# Side-chain replacements in an antibody Fv modelled against a DUF721 domain-containing protein

The Fv covered a mixed surface of its target, a DUF721 domain-containing protein, where helices, a short stretch of strand and adjoining loops presented charged and nonpolar side chains close together. All structures and binding effects described here were computed, and none was measured.

Target sequence: MPIAKALAQHEGLARLGALLQASNRRMAVVQPALPGALVRFVKPGPVDEEGWTLLAANAAVAAKLRHLQPRLEDMLMEAGLVPSKVRVKVQSQGG

Starting Fv: VH: QITLKESGPTLVKPTQTLTLTCTVSGFDLSKAVIHWIRQPPGKALEWLGVIGPGGRTYYNAAFMSRLTITKDNSKNQVVLTMNNMDPVDTATYYCARAVYYDATIDYWGQGTLVTVSS VL: DIQMTQSPSSLSASVGDRVTITCKASQDIKKNLAWYQQKPGKAPKLLIYDASNRFTGVPDRFSGSGYGTDFTFTISSLQPEDIATYFCQQDHGLPQTFGQGTKLEIK

Co-folded model of the target and the binder:
Amino acid sequence: MPIAKALAQHEGLARLGALLQASNRRMAVVQPALPGALVRFVKPGPVDEEGWTLLAANAAVAAKLRHLQPRLEDMLMEAGLVPSKVRVKVQSQGG
Amino acid sequence: QITLKESGPTLVKPTQTLTLTCTVSGFDLSKAVIHWIRQPPGKALEWLGVIGPGGRTYYNAAFMSRLTITKDNSKNQVVLTMNNMDPVDTATYYCARAVYYDATIDYWGQGTLVTVSS
Amino acid sequence: DIQMTQSPSSLSASVGDRVTITCKASQDIKKNLAWYQQKPGKAPKLLIYDASNRFTGVPDRFSGSGYGTDFTFTISSLQPEDIATYFCQQDHGLPQTFGQGTKLEIK
């Protein structure tokens, strides 16, 4: 593997790891605000320059998360996690 | 090459408004988080505020009544405005970058000293 | 606000010495701590992020450790070019806050 290609692959893996860590950090911040029964039906999703996605197992969970969105966004901002916008999506079946 | 450079007046009279411009290059400002931080002579660094990729701002409560941060992605510029300057606001002012997926500040400007005196 | 208490405020050491600087946070900040080097008249440079990770291009002699409230920064073998002020910063919450700095001199 050429040195330049190996370095580019290393940088790509490091960025993916940082994005995963950023998503997990956000999940850790908001989890205390989630009802205990809800937590196992919610997964951290991607972070991008506009915000962070929470993945709901189904539409009922997504509806509950949308009612919490203002509070979750405040928690992220108070923790210094900018951007702090939260998007709620229903996770695609069977990926 | 990632760079940030602060520019603006070096001397301001009490009660005047300070306007500093941070000009960036080597990265996409629309995907970055920009902080403003100052250091009074002989004292610890003080965090002033932050502007996110989408333009949402958050200010340190100690300064928020006097402080505005704006940006223009097309000009690669972030602007700090601070009203009603006082001699205690004499400091070196820095802009600094974080990427949107990491809270860590990784690159700082060289800073500009602003002196507030009559 | 999260207070960062750094010690010592100044330090004099010889080339080759092991140097240790500490920061204490007023509350649990997990690993959300960075260490910076600042030379007179220059921008701060990031050395360590997330308590223990060296930033790109930072020599192996610089290291960090800690979790929660107690954090340590170490230079394993002091070099002449390491004369600077060193400070910690928490990025756990806003406002971000800084240690008061440690001025390091070579005797």

Numbering is sequential along each chain and follows no antibody scheme. Binder residues carry the prefix VH or VL, and unprefixed residues belong to the target. Each step was made on the incumbent, the best design up to that point, and compared with it.

## CDR-H3 and the surface around Leu19

In step 1, the VH Y101M variant was expected to bind more weakly than the starting design, which remained the incumbent. VH Tyr101 had rested against the helical residues Arg15, Ala18 and Leu19, whereas the methionine variant could not be placed reliably on the target. A broad, rigid ring probably covered this helix face better than a flexible chain.

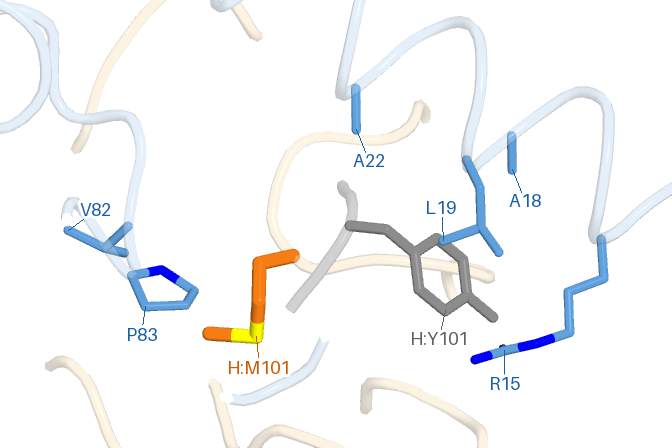
VH Y101M near Arg15, Ala18 and Leu19, with the old side chain in gray, the new one in orange and target residues in blue. Only one of the repeated predictions is pictured each time, with dashes for its possible hydrogen bonds; the text follows the consensus of the predictions, so the two can differ.

In step 2, predicted binding strength for VH Y100R seemed about level with the incumbent, and the replacement was not kept. VH Tyr100 had packed against Leu19, Val47, Asp48 and Glu49, while arginine formed a salt bridge with Glu49. Neighbouring VH Tyr101 left Ala18, reached Val47 and Asp48, and gained a backbone hydrogen bond with Arg26, and VH Pro53 lost contact with Pro83. These gains and losses apparently cancelled.

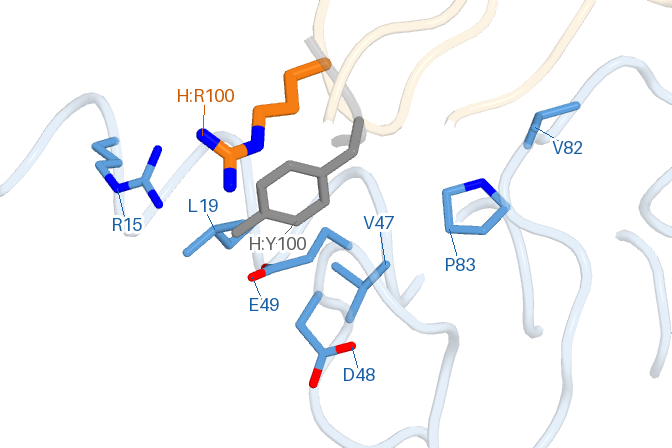
VH Y100R with Leu19, Val47, Asp48 and Glu49.

Step 3 altered the binder by VH Y100G. Its modelled grip stayed much as it was, and the incumbent stood. Glycine kept none of the tyrosine's steady contacts, and the Fv adopted a different pose. The tie may therefore have reflected another way of docking, and said little about the ring's value in the original one.

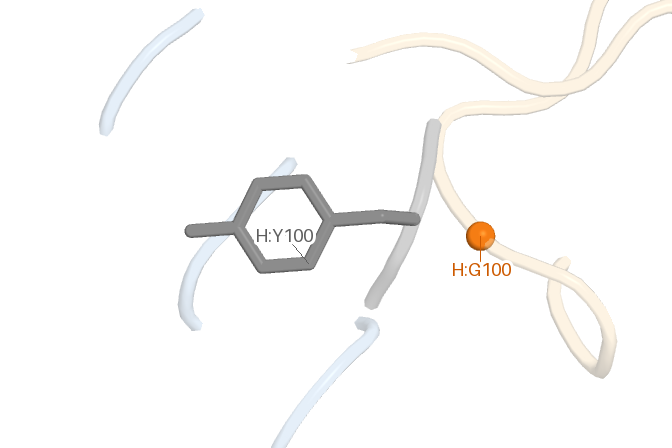
VH Y100G, with the previous binder superimposed on the new pose and no target residue near enough to draw.

## CDR-L3 at Arg25 and the patch around Met77

For VL D91N, in step 4, the prediction was improved binding, and the variant became the incumbent. VL Asp91 had made a backbone hydrogen bond with the helical residue Arg25. Asparagine kept it and added further hydrogen bonding to that arginine, while VL Asn32 of CDR-L1 came to lie against it. Although an acid would seem the natural partner for arginine, the neutral amide appeared to suit the local geometry better.

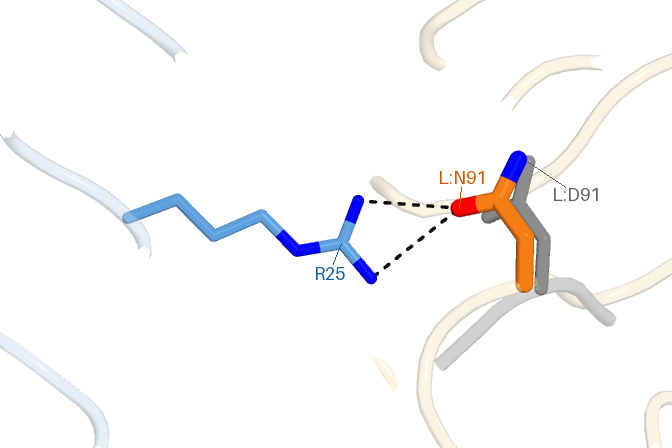
VL D91N beside Arg25.

The computed outcome for VH Y58D in step 5 was a large loss relative to the incumbent, which was retained. VH Tyr58, in CDR-H2, had leaned on Met77, and the aspartate variant had no dependable docking arrangement. A carboxylate is costly to strip of water, and was plausibly unwelcome beside a nonpolar methionine on a helix that also bore acidic residues.

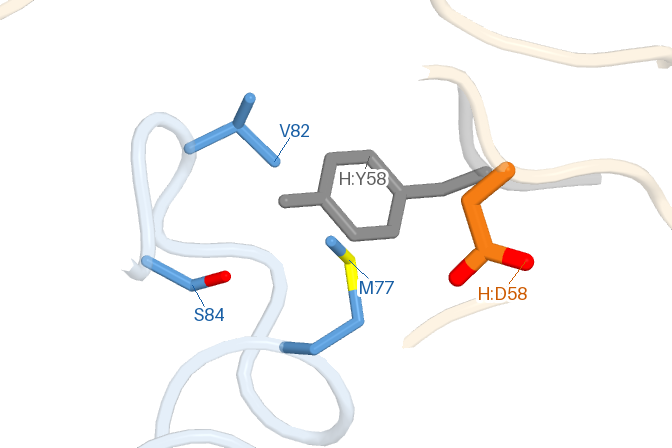
VH Y58D with Met77, Val82 and Ser84.

VL N91E, in step 6, counted as a setback for predicted binding and was dropped. Glutamate preserved the backbone hydrogen bond with Arg25 but lost the asparagine's additional bond, and VL Asn32 no longer packed there. A new salt bridge between VH Lys31 and Glu49 evidently did not compensate. Both acids had now ranked below the amide, suggesting that fit mattered more here than opposite charge.

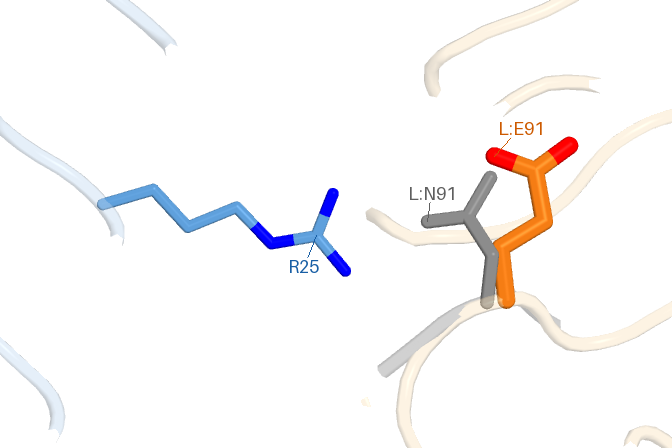
VL N91E beside Arg25.

In step 7, the VL H92I variant was expected to bind far more weakly than the incumbent and was set aside. VL His92 had only grazed Arg25 and Ala79, yet the isoleucine variant yielded no trustworthy pose. Such light contacts did not explain the loss, although a β-branched residue might have disturbed the shape of CDR-L3.

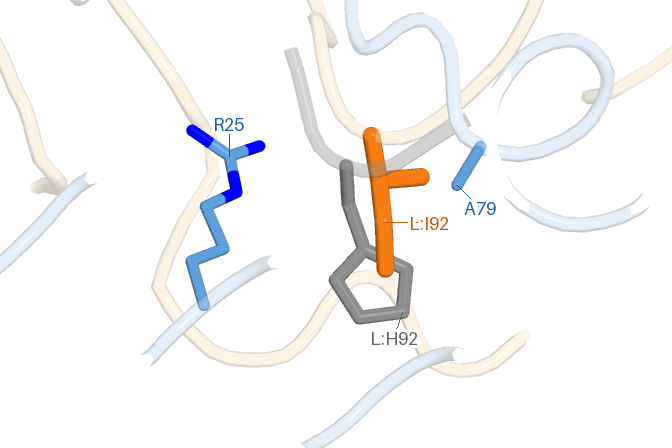
VL H92I with Arg25 and Ala79.

In step 8, modelled binding strength for VH V33E/VL L94Y seemed far lower than for the incumbent, and neither replacement was kept. VH Val33, in CDR-H1, had contacted Val82, while VL Leu94 had lain against Gly80 and shared a main-chain hydrogen bond with Glu78. The variant's position on the target was uncertain. Either a charge beside nonpolar Val82 or a bulky ring near the target backbone could have been responsible.

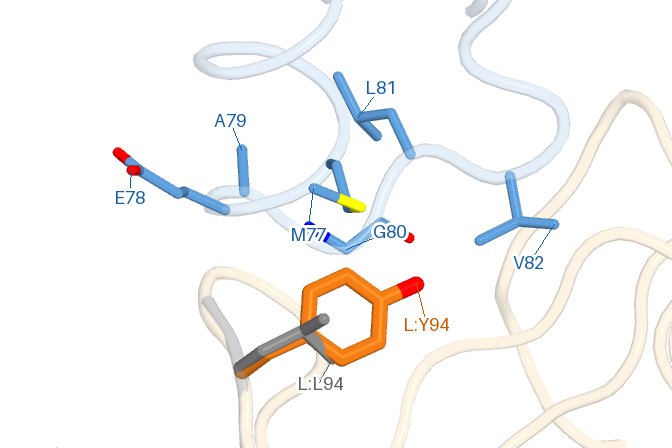
VL L94Y near Met77, Glu78, Ala79 and Gly80, with the variant superimposed on the earlier design's pose.

Step 9 altered the binder by VH Y58G. Its predicted grip tightened, and it became the incumbent. Glycine scarcely reached Met77, where the tyrosine had packed, but VL Leu94 now met that methionine and VH Arg56 formed salt bridges with Glu73 and Asp74. Removing the ring may have let these neighbours settle closer. By inference, the earlier loss with aspartate arose from the group introduced more than from the ring removed.

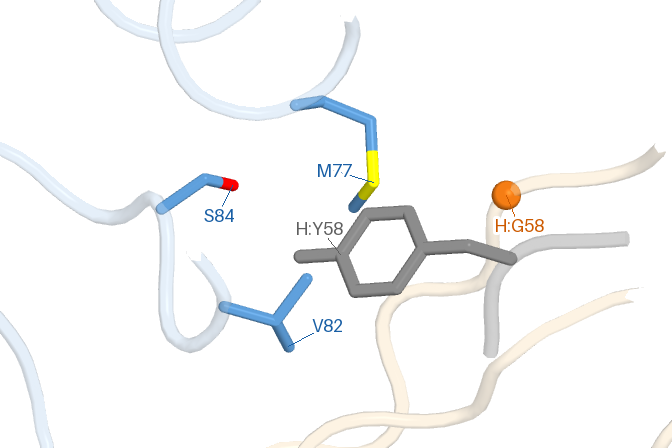
VH Y58G with Met77, Val82 and Ser84.

## The CDR-H2 and CDR-H3 contacts

The computed outcome for VH P53E/VH Y100L in step 10 was a large loss, leaving the incumbent in place. VH Pro53 had contacted Glu49 and Pro83, and VH Tyr100 had spanned Leu19 and Val47 through Glu49. No reliable complex emerged for the variant. Glutamate might have repelled Glu49 or relaxed a loop that proline had stiffened, but its effect could not be separated from that of the leucine.

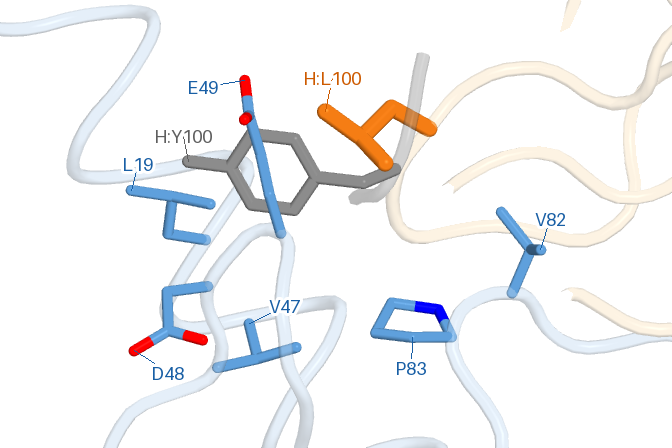
VH Y100L with Leu19, Val47, Asp48 and Glu49.

VH R56Y, in step 11, rated as a severe setback for predicted binding and was discarded. VH Arg56 had paired with Glu73 and Asp74 while lying against Met77, and the tyrosine variant could not be docked with confidence. An uncharged ring cannot form salt bridges, so this acidic patch probably favored a long, positive side chain.

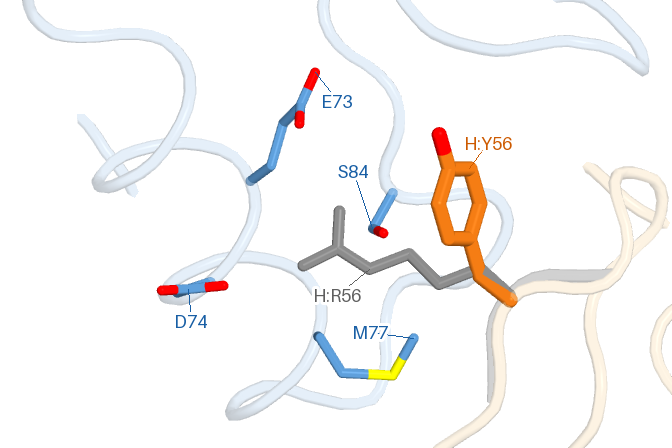
VH R56Y near Glu73, Asp74 and Met77, with the variant superimposed on the earlier design's pose.

In step 12, the VH A103P variant was expected to bind more tightly than the incumbent, and succeeded it. Alanine and proline alike only brushed Arg25, Gly80 and Leu81, and VH Arg56 lost its salt bridge with Asp74. The contacts thus did not account for the gain. Proline restricts backbone rotation and may have held CDR-H3 in a suitable conformation.

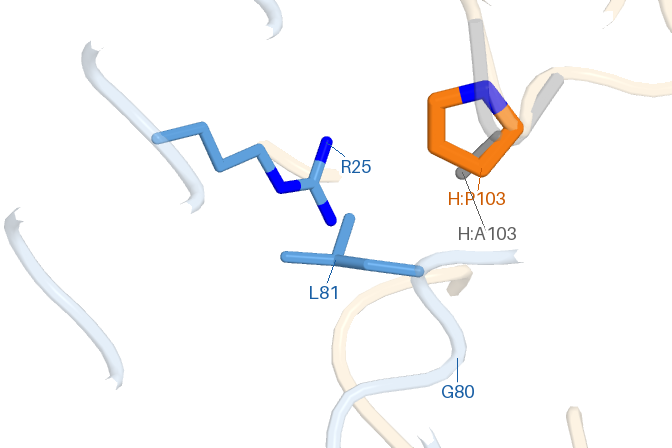
VH A103P with Arg25, Gly80 and Leu81.

In step 13, predicted binding strength for VH Y101Q seemed lower than for the incumbent, so the tyrosine stayed. Glutamine still lay against Ala18 and Leu19 but lacked the contact with Arg15. Together with the methionine result, this suggested that the helix face preferred an aromatic surface to a slender chain, whether polar or nonpolar.

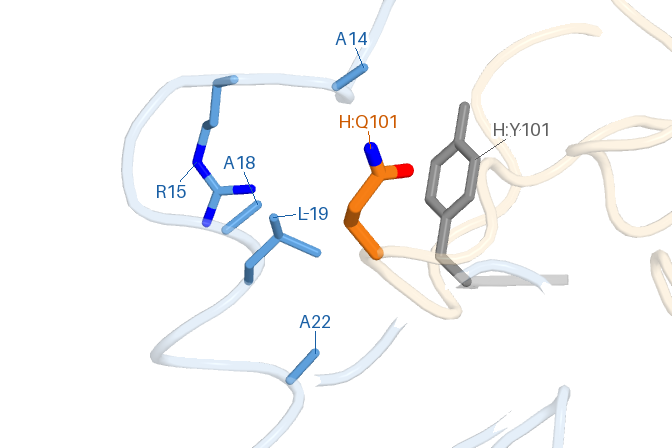
VH Y101Q with Arg15, Ala18 and Leu19.

## The surroundings of Arg25 and the Val47–Glu50 segment

Step 14 altered the binder by VL N91W. Its modelled grip loosened greatly, and the incumbent was retained. Tryptophan packed against Arg25 without the asparagine's hydrogen bonds, and VL Asn32 lost its packing there, although VH Arg56 regained Asp74. Bulk at this position appeared to be a poor substitute for a compact hydrogen-bonding group.

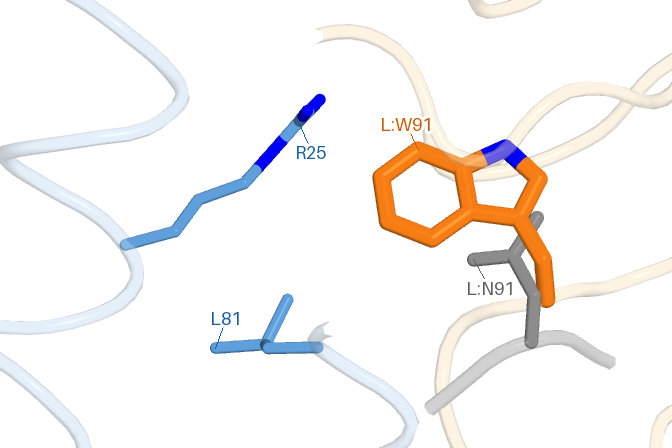
VL N91W with Arg25 and Leu81.

For VL H92Y, in step 15, the prediction was much weaker binding than the incumbent's, and the histidine was kept. Tyrosine likewise made only glancing contact with Arg25 and Ala79. However, VL Asn91 lost its additional hydrogen bond to Arg25, while VH Arg56 gained packing against Glu73. With isoleucine also disfavored, VL His92 may have acted indirectly, by supporting the loop that presented its neighbour.

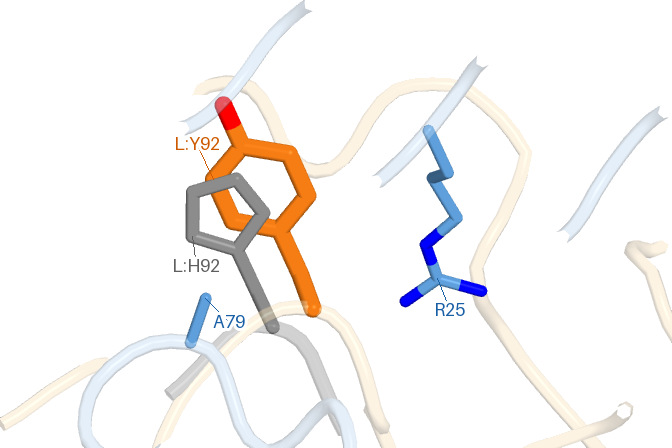
VL H92Y with Arg25 and Ala79.

The computed outcome for VH G54K/VL N32Y in step 16 was a gain over the incumbent, and both replacements were carried forward. VH Gly54, in CDR-H2, had made no persistent contact, whereas lysine lay against Glu50, bringing positive charge to an acidic loop without a modelled salt bridge. VL Asn32 had by then both packed against and hydrogen-bonded to Arg25, and tyrosine kept only the packing. Aromatic rings often associate favorably with arginine, but neither replacement was tested alone, so the credit could not be divided.

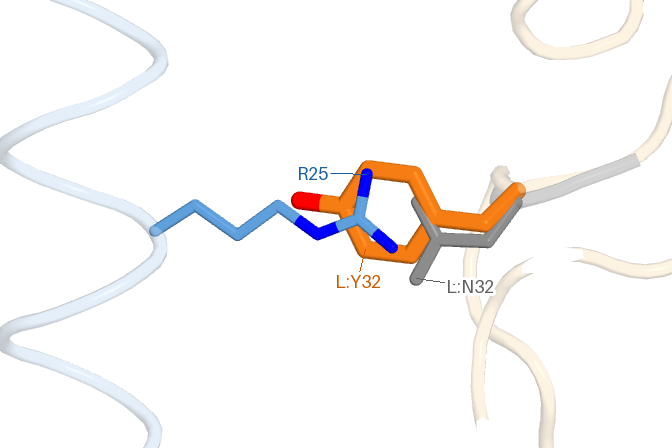
VL N32Y beside Arg25.

VL G93W, in step 17, counted as roughly neutral for predicted binding and was not adopted. VL Gly93, in CDR-L3, had hardly touched Glu78 and Ala79, and tryptophan packed against both. The site evidently had room for a large ring, though the added contact brought no clear benefit.

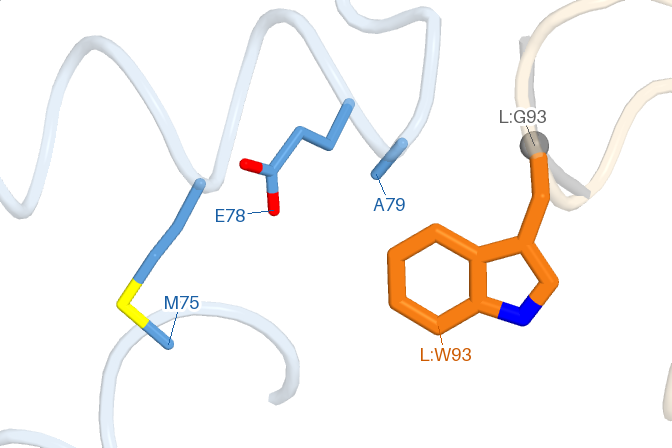
VL G93W with Met75, Glu78 and Ala79.

In step 18, the VH Y100R/VH Y101I variant was expected to bind far more weakly than the incumbent and was rejected. Arginine made no lasting contact where VH Tyr100 had covered Leu19 and Val47 through Glu49. VH Tyr101 had rested on Ala18 and Leu19, whereas isoleucine met Leu19, Ala22 and Val47 and made a backbone hydrogen bond with Arg26. VH Y100R alone had been tolerated in the starting design, perhaps because the adjacent tyrosine could shift onto the strand. Losing both rings may have been too costly, although the isoleucine was never examined separately.

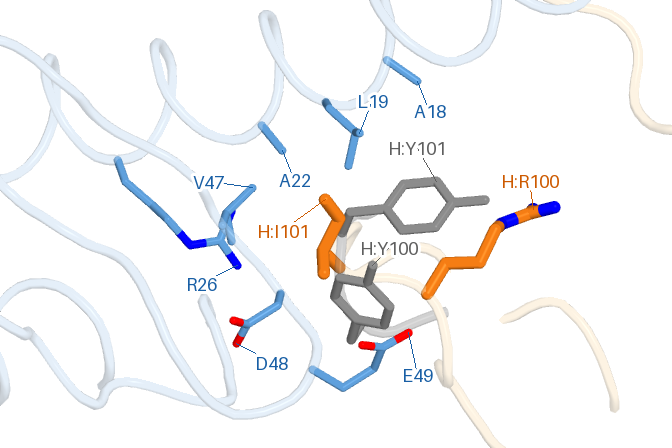
VH Y100R/VH Y101I with Ala18, Leu19, Ala22, Arg26, Val47, Asp48 and Glu49.

## The interface as a whole

The best design carried VH G54K/VH Y58G/VH A103P/VL N32Y/VL D91N. It ranked far above the start in predicted binding, and its interface was modelled with confidence.

Final Fv: VH: QITLKESGPTLVKPTQTLTLTCTVSGFDLSKAVIHWIRQPPGKALEWLGVIGPKGRTGYNAAFMSRLTITKDNSKNQVVLTMNNMDPVDTATYYCARAVYYDPTIDYWGQGTLVTVSS VL: DIQMTQSPSSLSASVGDRVTITCKASQDIKKYLAWYQQKPGKAPKLLIYDASNRFTGVPDRFSGSGYGTDFTFTISSLQPEDIATYFCQQNHGLPQTFGQGTKLEIK

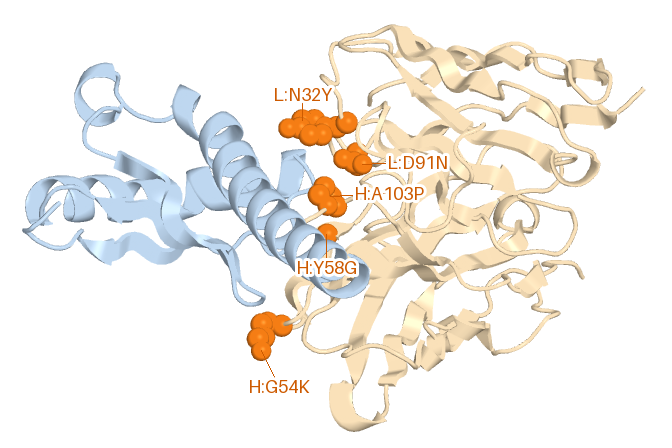
The whole final complex, with the target in pale blue, the binder in pale orange and side chains that differ from the start as orange spheres.

The predictions favored an aromatic VH Tyr101 against Ala18 and Leu19, a positive VH Arg56 opposite Glu73, and a compact amide, VL Asn91, hydrogen-bonded to Arg25. They also favored glycine at VH 58, proline at VH 103 and histidine at VL 92, possibly for the space or loop shape these provided. VH Lys54 at Glu50 and VL Tyr32 at Arg25 were favored as a pair. VH Tyr100 linked Leu19 to the strand, although single replacements there were tolerated. Nonpolar contacts from VH Val33 to Val82, VH Pro53 to Pro83 and VL Leu94 to Met77 filled out the modelled interface, along with VH Lys31 against Glu49 and hydrogen bonds from VL Lys31 and VL Asp50 to Gln21.

The predictions disfavored acids or tryptophan at VL 91, aspartate at VH 58, tyrosine at VH 56, isoleucine or tyrosine at VL 92, and loss of the ring at VH 101. Both paired replacements that put glutamate at a nonpolar contact also fared badly. Overall, the models preferred a binder that covered the nonpolar helix face, offered positive charge to the acidic patches and met Arg25 with well-placed neutral groups.